Client: My target is L-threonylcarbamoyladenylate synthase from Bacteroidota: MKSEEEINLCIEQLKKGNVIVYPADTIWGLGCDATNTEAIRKIYDIKKRPDAKAMIVLIHDIGQLHDYVVNVPEIAWDLVDFAERPLTVIYPKGKNVSPDLLGEDGSIAIRLIKNDFCNALLKKFRKPLVSTSANISGSPSPMNFAGIDEAVLKQADFVVDVKYGNNMTSNPSTIVKLGLDGEIKFIRK

The starting design is a 64-residue minibinder: SIMKLFAKLFLKELFGDEKGVQEQIEKFRKLNPEERAEIKRYMAKAGDAIDPDVYKRAEEVLNQ

This is the structural model for those sequences.
């Protein structure tokens, strides 16, 4: 696939503080530069939701956990490395992202994303990407591109071509939360 | 290391792979006493996140 041109268009938008609709490894997502608080708040406005709880940070290389987590619990390396399906891990204390992405306890939700499109995008962008479902809050998550509400598409600054949305699970990721000593709490299967 | 065995058990359970769970539990039989004690301590930290039946089966193998 000739995705490089589409990736370059995404990067132009992200650098401007703009919001994109893009194909994640799970479902279509709304995204922006994870270090840009203003862009993150544009996503809140699009989704019409009062809180930030459902937003996660995407990375493309497991070593990046050192960049965005203050103290990576030892078990995390094995969980993330061995996961055969999309896994979001909530780490005890995040850093180097917008404060709007941190939980009240300072926690950060991160997923290592492995699909070709997002991996190539993140490698070239060199900054983490915000991800949340491409829907109005309270509505069902879209199972495919056709399920995305037109209101979301119209308010996004850029929409990735549907042809790049291959090999998606069509289900939200599994979520676990890790404590400082590696305690594991199951949040969502 | 020993934590790799636990991580694999947890993920197999998390993703509903019962055959994989059983296979991972059987690997605990080969652990020496120090390794068994280490993984039991970690399982106790994750107890709420592990299905009680899986926890019990793993603990039984570790206690033989």
């Amino acid at each position: 696939m000739k995705s490089e041109e589409e990736i370059n268009l995404c990067i132009e938008q992200l650098k401007k503080g703009n919001v994109i609709v893009y194909p994640a490894d799970t479902i279509w997502g709304l995204g922006c530069d994870a270090t840009n608080t203003e862009a993150i708040r544009k996503i809140y406005d699009i989704k019409k939701r009062p809180d930030a709880k459902a937003m996660i940070v995407l990375i493309h290389d497991i070593g990046q956990l050192h960049d965005y987590v203050v103290n990576v619990p030892e078990i995390a390396w094995d969980l993330v490395d061995f996961a055969e399906r999309p896994l979001t891990v909530i780490y005890p204390k995040g850093k180097n992202v917008s404060p709007d992405l941190l939980g009240e306890d300072g926690s950060i939700a991160i997923r290592l994303i492995k699909n070709d499109f997002c991996n190539a995008l993140l490698k070239k962008f060199r900054k983490p990407l915000v991800s949340t479902s491409a829907n109005i809050s309270g509505s069902p998550s879209p199972m495919n591109f056709a399920g995305i509400d037109e209101a979301v598409l119209k308010q996004a600054d850029f929409v990735v071509d549907v042809k790049y949305g291959n090999n998606m699970t069509s289900n939200p990721s599994t979520i676990v939360k890790l404590g400082l000593d590696g305690e594991i709490k199951f949040i969502r299967k | 290391s020993i934590m790799k065995l636990f991580a694999k058990l947890f993920l197999k359970e998390l993703f509903g792979d019962e055959k994989g769970v059983q296979e991972q539990i059987e690997k605990f039989r080969k652990l020496n006493p120090e390794e068994r004690a280490e993984i039991k301590r970690y399982m106790a930290k994750a107890g709420d996140a592990i299905d009680p039946d899986v926890y019990k089966r793993a603990e039984e193998v570790l206690n033989q």

Where does it sit?

Consultant: The target site spans a helix bearing Ile75, Asp78, Leu79 and Phe82, the following loop, and strands bearing Thr174, Val176, Ile184 and Phe186. The binder meets it with helix 1, helix 3 and a loop. All structures and outcomes here come from computation, with no affinity measured.

Client: How does p.Ala7Phe with p.Phe15Tyr fare?

Consultant: In binder helix 1, Ala7 touches target Asp78, while Phe15 rests on target Arg85 and Thr174 and hydrogen-bonds to Arg85 through its backbone. The pair is predicted to weaken binding greatly. No reliable pose emerges; added bulk may cause crowding, but either mutation could be responsible.

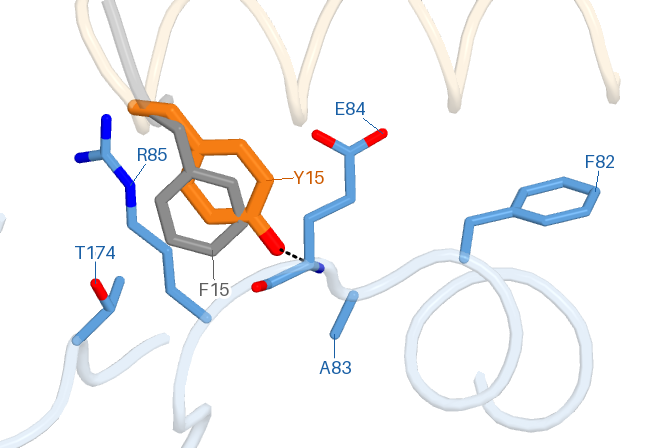
Binder p.Phe15Tyr, with the old side chain gray, the new one orange, and target residues including Arg85 and Thr174 blue. The close-ups each come from a single predicted structure, whose polar contacts are dashed; the text counts only contacts that most of the models share.

Client: What about p.Phe10Asp?

Consultant: The binder's Phe10, also in helix 1, lies against target Leu79, Val176 and Ile184. This variant is predicted to bind far more weakly and cannot be placed with confidence. Burying a charge in that hydrophobic patch is probably costly.

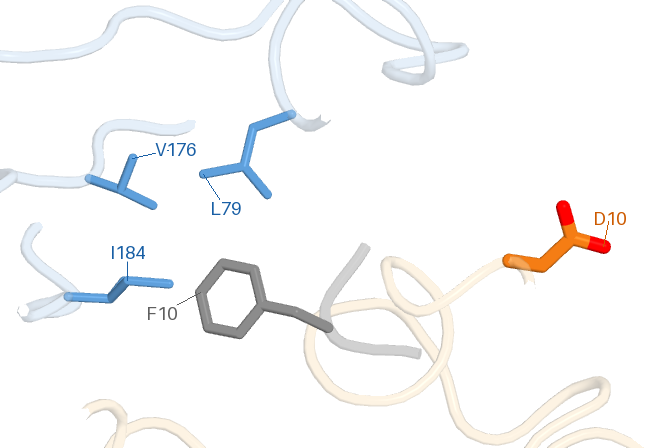
Binder p.Phe10Asp, laid onto the earlier pose, beside target Leu79, Val176 and Ile184.

Client: And p.Leu11Phe with p.Lys12His?

Consultant: Binder Leu11 contacts target Leu79, Phe82 and Ala83, and its neighbor Lys12 forms a salt bridge with target Glu84. Together the mutations are predicted to destabilize the complex severely, leaving the pose uncertain. The ring may fit poorly, or the mostly neutral histidine may lose the charge pairing.

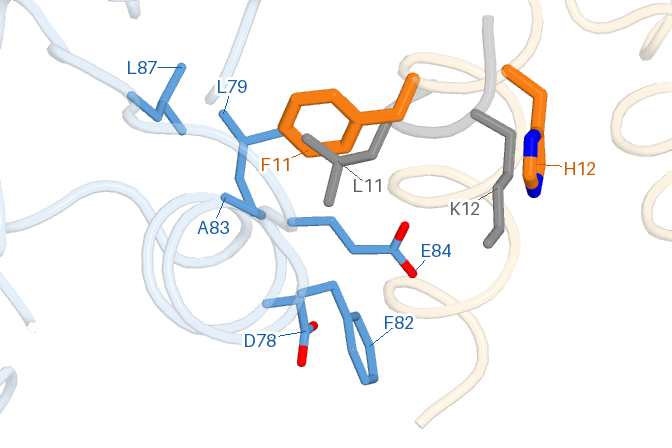
Binder p.Leu11Phe and p.Lys12His near target Leu79, Phe82, Ala83 and Glu84.

Client: What does p.Tyr42Phe do?

Consultant: Tyr42, in binder helix 3, leans on target Ile75. Removing its hydroxyl is predicted to weaken binding sharply. There is no dependable pose, and the starting contacts do not explain so large an effect.

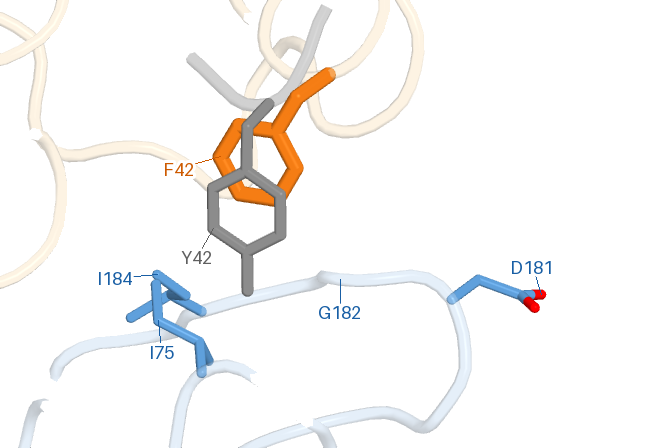
Binder p.Tyr42Phe with target Ile75, Asp181, Gly182 and Ile184.

Client: How about p.Leu14Ile?

Consultant: Leu14, in binder helix 1, touches target Thr174 and Phe186. The variant is predicted to bind more weakly. Isoleucine keeps only Phe186, and among other shifts, binder Lys45 loses its hydrogen bond to the target's Asp181 backbone. Branching closer to the backbone probably limits its reach across the strands.

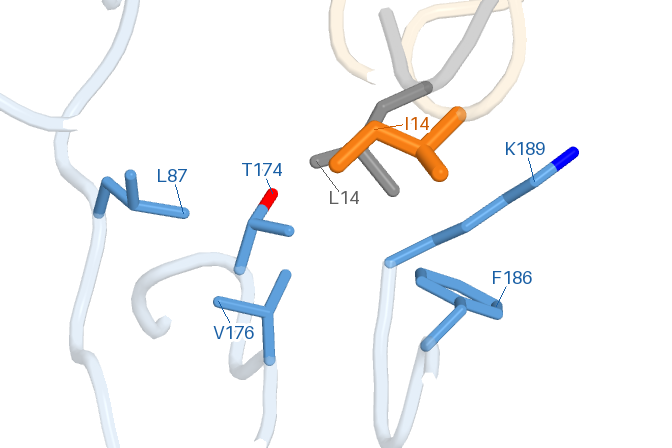
Binder p.Leu14Ile beside target Thr174, Val176 and Phe186.

Client: What if p.Leu11Phe comes with p.Ala49Leu?

Consultant: Binder Leu11 sits on target Leu79, Phe82 and Ala83; Ala49, in a binder loop, touches target Ile184. Much weaker binding is predicted, without a trustworthy pose. Both side chains grow, so either may be too large for its space.

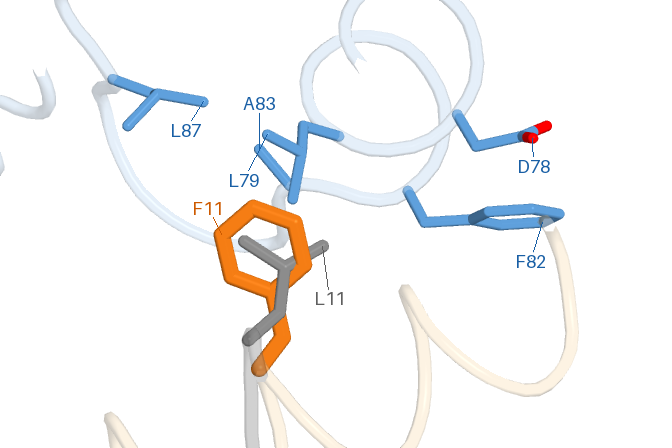
Binder p.Leu11Phe among target Leu79, Phe82 and Ala83.

Client: And p.Met3Thr?

Consultant: Met3, near the start of binder helix 1, rests on target Ile75. This mutation is predicted to strengthen binding, giving the best design so far. Threonine trades that contact for a hydrogen bond to target Asp78, which plausibly anchors the helix end. Binder Lys45 also gains contact with target Asp181 and Gly182.

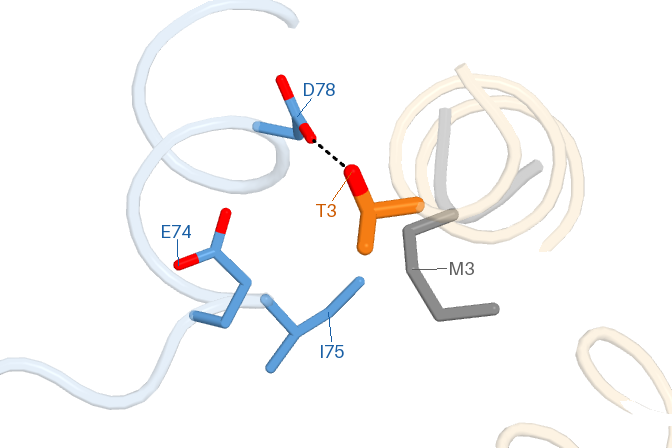
Binder p.Met3Thr with target Glu74, Ile75 and Asp78.

Client: Keeping Thr3, what about p.Leu11Val with p.Ala49Ser?

Consultant: These replace the binder leucine on target Leu79, Phe82 and Ala83, and the alanine on target Ile184. The pair is predicted to destabilize the complex. Val11 no longer reaches Ala83, while Ser49 hydrogen-bonds to the target backbone at Ile184 and Phe186 and touches Phe186. Lost packing may outweigh those bonds, or burying the hydroxyl may carry its own cost.

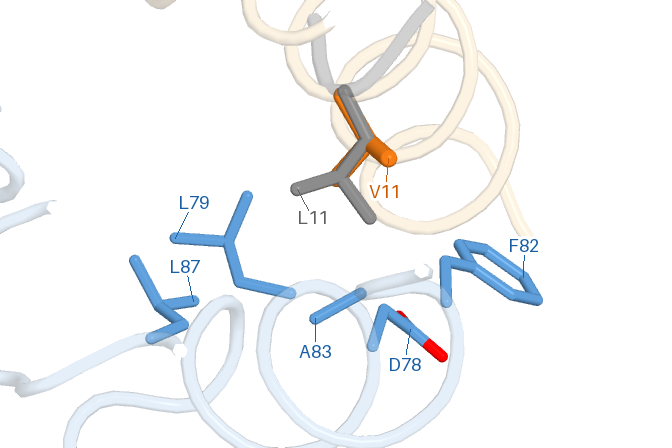
Binder p.Leu11Val near target Leu79, Phe82 and Ala83.

Client: How does p.Thr3Met with p.Lys4Ser compare?

Consultant: Binder Thr3 hydrogen-bonds to target Asp78. Lys4 does so through its backbone, and lies against target Asp78 and Phe82. The variant is predicted to bind more tightly and becomes the best design so far. Met3 contacts target Glu74 and Ile75, while Ser4 hydrogen-bonds to Asp78 and still touches Phe82. Only Ser4 now differs from the start; it seems to supply the polar anchor while letting methionine provide packing.

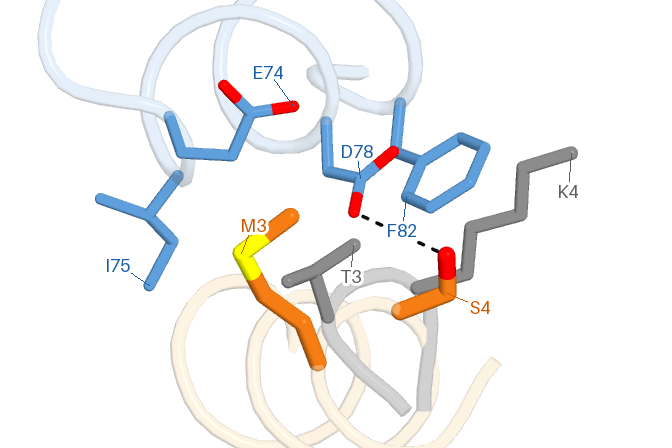
Binder p.Thr3Met and p.Lys4Ser with target Glu74, Ile75, Asp78 and Phe82.

Client: With Met3 and Ser4 carried forward, what does p.Ala49Asp do?

Consultant: Binder Ala49 now touches target Ile184 and Lys185. Aspartate is predicted to weaken binding greatly. It only grazes those residues, and binder Leu11 and Phe15 both lose target Ala83. A carboxylate is probably hard to accommodate against this strand, even near a lysine.

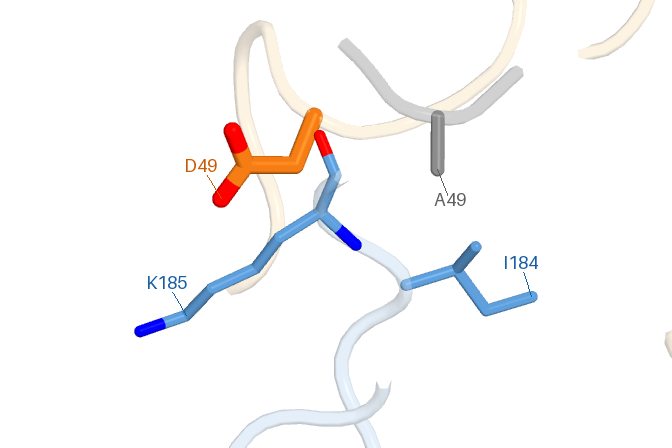
Binder p.Ala49Asp by target Ile184 and Lys185, with the old binder laid onto the new pose.

Client: And p.Ala49Gln?

Consultant: Replacing the same alanine on target Ile184 and Lys185 is predicted to destabilize the complex substantially. Glutamine contacts target Glu183 instead, binder Ala46 loses Ile184, and the same Ala83 contacts disappear. Since glutamine is neutral, size or polarity likely matters here beyond charge.

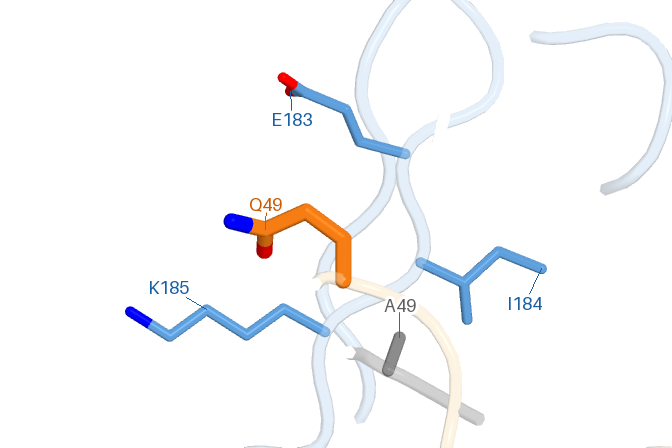
Binder p.Ala49Gln by target Glu183, Ile184 and Lys185, with the old binder laid onto the new pose.

Client: What happens with p.Ser4Asp and p.Lys8Gly?

Consultant: Both binder residues touch target Phe82, and Ser4 hydrogen-bonds to target Asp78. This variant is predicted to bind much more weakly, with no clear placement. Asp4 could repel Asp78, while glycine removes side-chain packing and may loosen the helix; their effects cannot be separated.

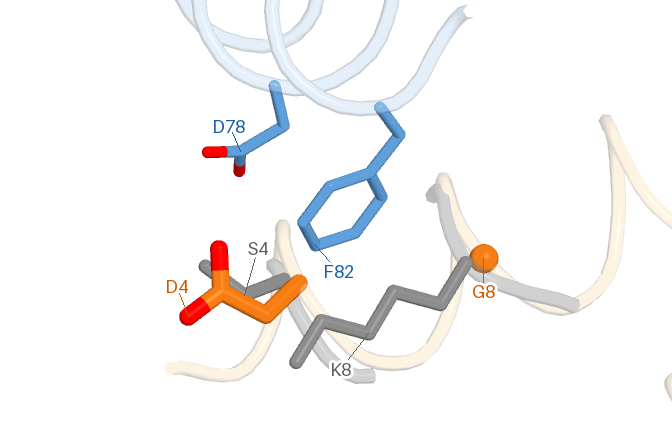
Binder p.Ser4Asp and p.Lys8Gly beside target Asp78 and Phe82.

Client: What about p.Leu9Phe with p.Ile25Leu?

Consultant: Neither Leu9 in binder helix 1 nor Ile25 in helix 2 consistently touches the target. The pair is predicted to stabilize the complex, making this the best design so far. The new residues also stay off the interface, but binder Ala7 gains target Phe82, Leu14 gains target Lys189, and Ala49 gains target Phe186. Repacking within the binder may adjust its binding face, though neither mutation can be credited alone.

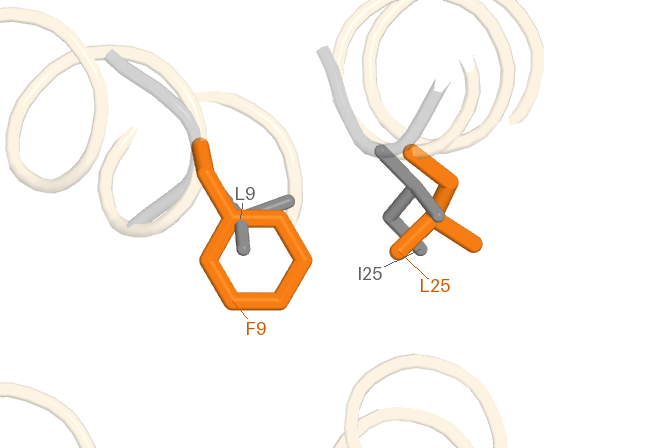
Binder p.Leu9Phe and p.Ile25Leu, with no target residue close enough to draw.

Client: Keeping those, how does p.Phe10Met with p.Phe15Met fare?

Consultant: Binder Phe10 covers target Leu79, Val176 and Ile184; Phe15 covers target Ala83, Arg85 and Thr174. The methionines are predicted to weaken binding. Met10 touches target Ile184 and Phe186, and Met15 only Arg85. Salt bridges from binder Lys12 and Glu13 to target Glu84 and Lys189, respectively, also vanish. Flexible chains probably seat the helix less well than broad rings.

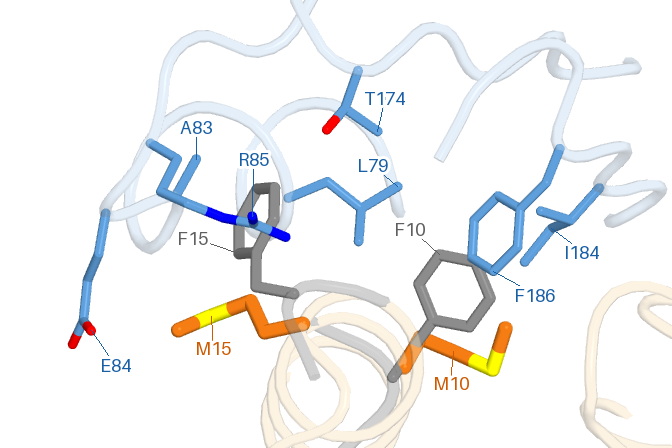
Binder p.Phe10Met and p.Phe15Met with target Leu79, Arg85, Ile184 and Phe186.

Client: And p.Phe10His with p.Leu14Gln?

Consultant: Binder Phe10 has those same partners, while Leu14 contacts target Thr174, Val176, Phe186 and Lys189. The variant is predicted to bind far more weakly, and its contacts cannot be assigned reliably. Both mutations bring polar groups to a largely hydrophobic surface, a likely reason for the loss.

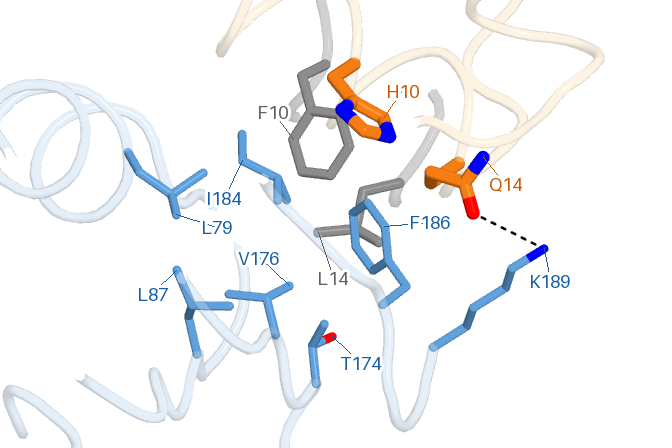
Binder p.Phe10His and p.Leu14Gln near target Leu79, Val176, Ile184 and Phe186.

Client: What do p.Lys8Leu and p.Ala46Tyr do?

Consultant: Binder Lys8 lies on target Phe82, and Ala46, in helix 3, on target Ile184. The combination is predicted to destabilize the complex. Leu8 keeps Phe82, and Tyr46 spreads over target Ile75, Gly182, Glu183 and Ile184, but binder Phe10 and Leu14 both lose target Val176. Tyrosine may wedge helix 1 out of position, although Leu8 could contribute.

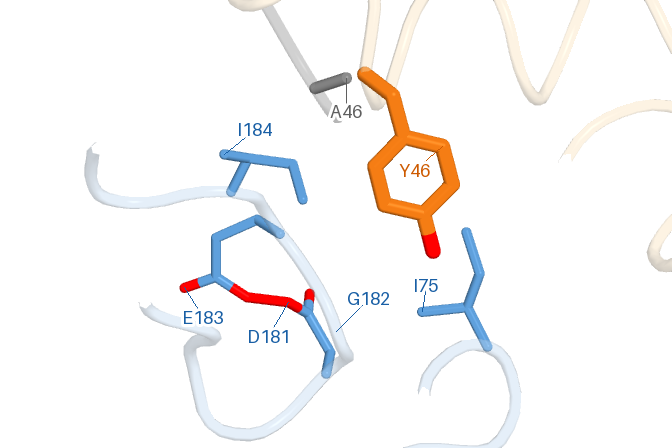
Binder p.Ala46Tyr with target Ile75, Gly182, Glu183 and Ile184.

Client: Which design ranks highest overall?

Consultant: The one carrying p.Lys4Ser, p.Leu9Phe and p.Ile25Leu, which is predicted to bind far more tightly than the start: SIMSLFAKFFLKELFGDEKGVQEQLEKFRKLNPEERAEIKRYMAKAGDAIDPDVYKRAEEVLNQ

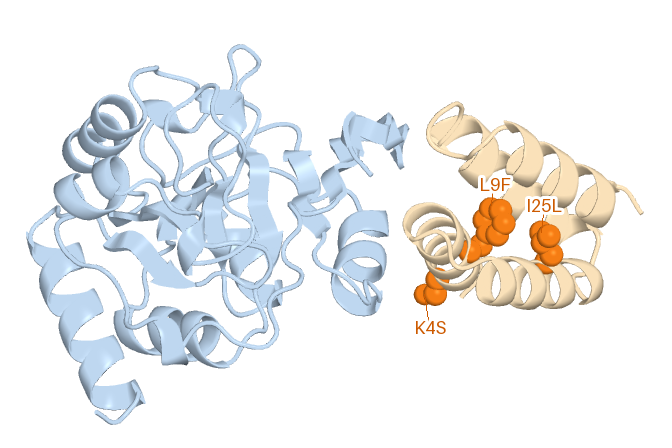
The final complex, target pale blue and binder pale orange, with side chains that differ from the start as orange spheres.

Client: So what does this target want from a binder?

Consultant: The predictions favor a hydrophobic face on binder helix 1, with phenylalanines at 10 and 15 and leucines at 11 and 14, spanning the target's helix, loop and strands. Around it, they favor binder Met3 on target Ile75, Ser4 hydrogen-bonding to target Asp78, and Lys12 and Glu13 paired with target Glu84 and Lys189. Elsewhere in the binder, they support keeping Tyr42, small alanines at 46 and 49 against target Ile184, and Phe9 together with Leu25 behind the interface.

They argue against charge at binder position 10, isoleucine at 14, and larger polar residues at 49. Less certainly, because the evidence comes from paired mutations, they disfavor added bulk at 7, 11 or 46, an acid at 4, and glycine at 8.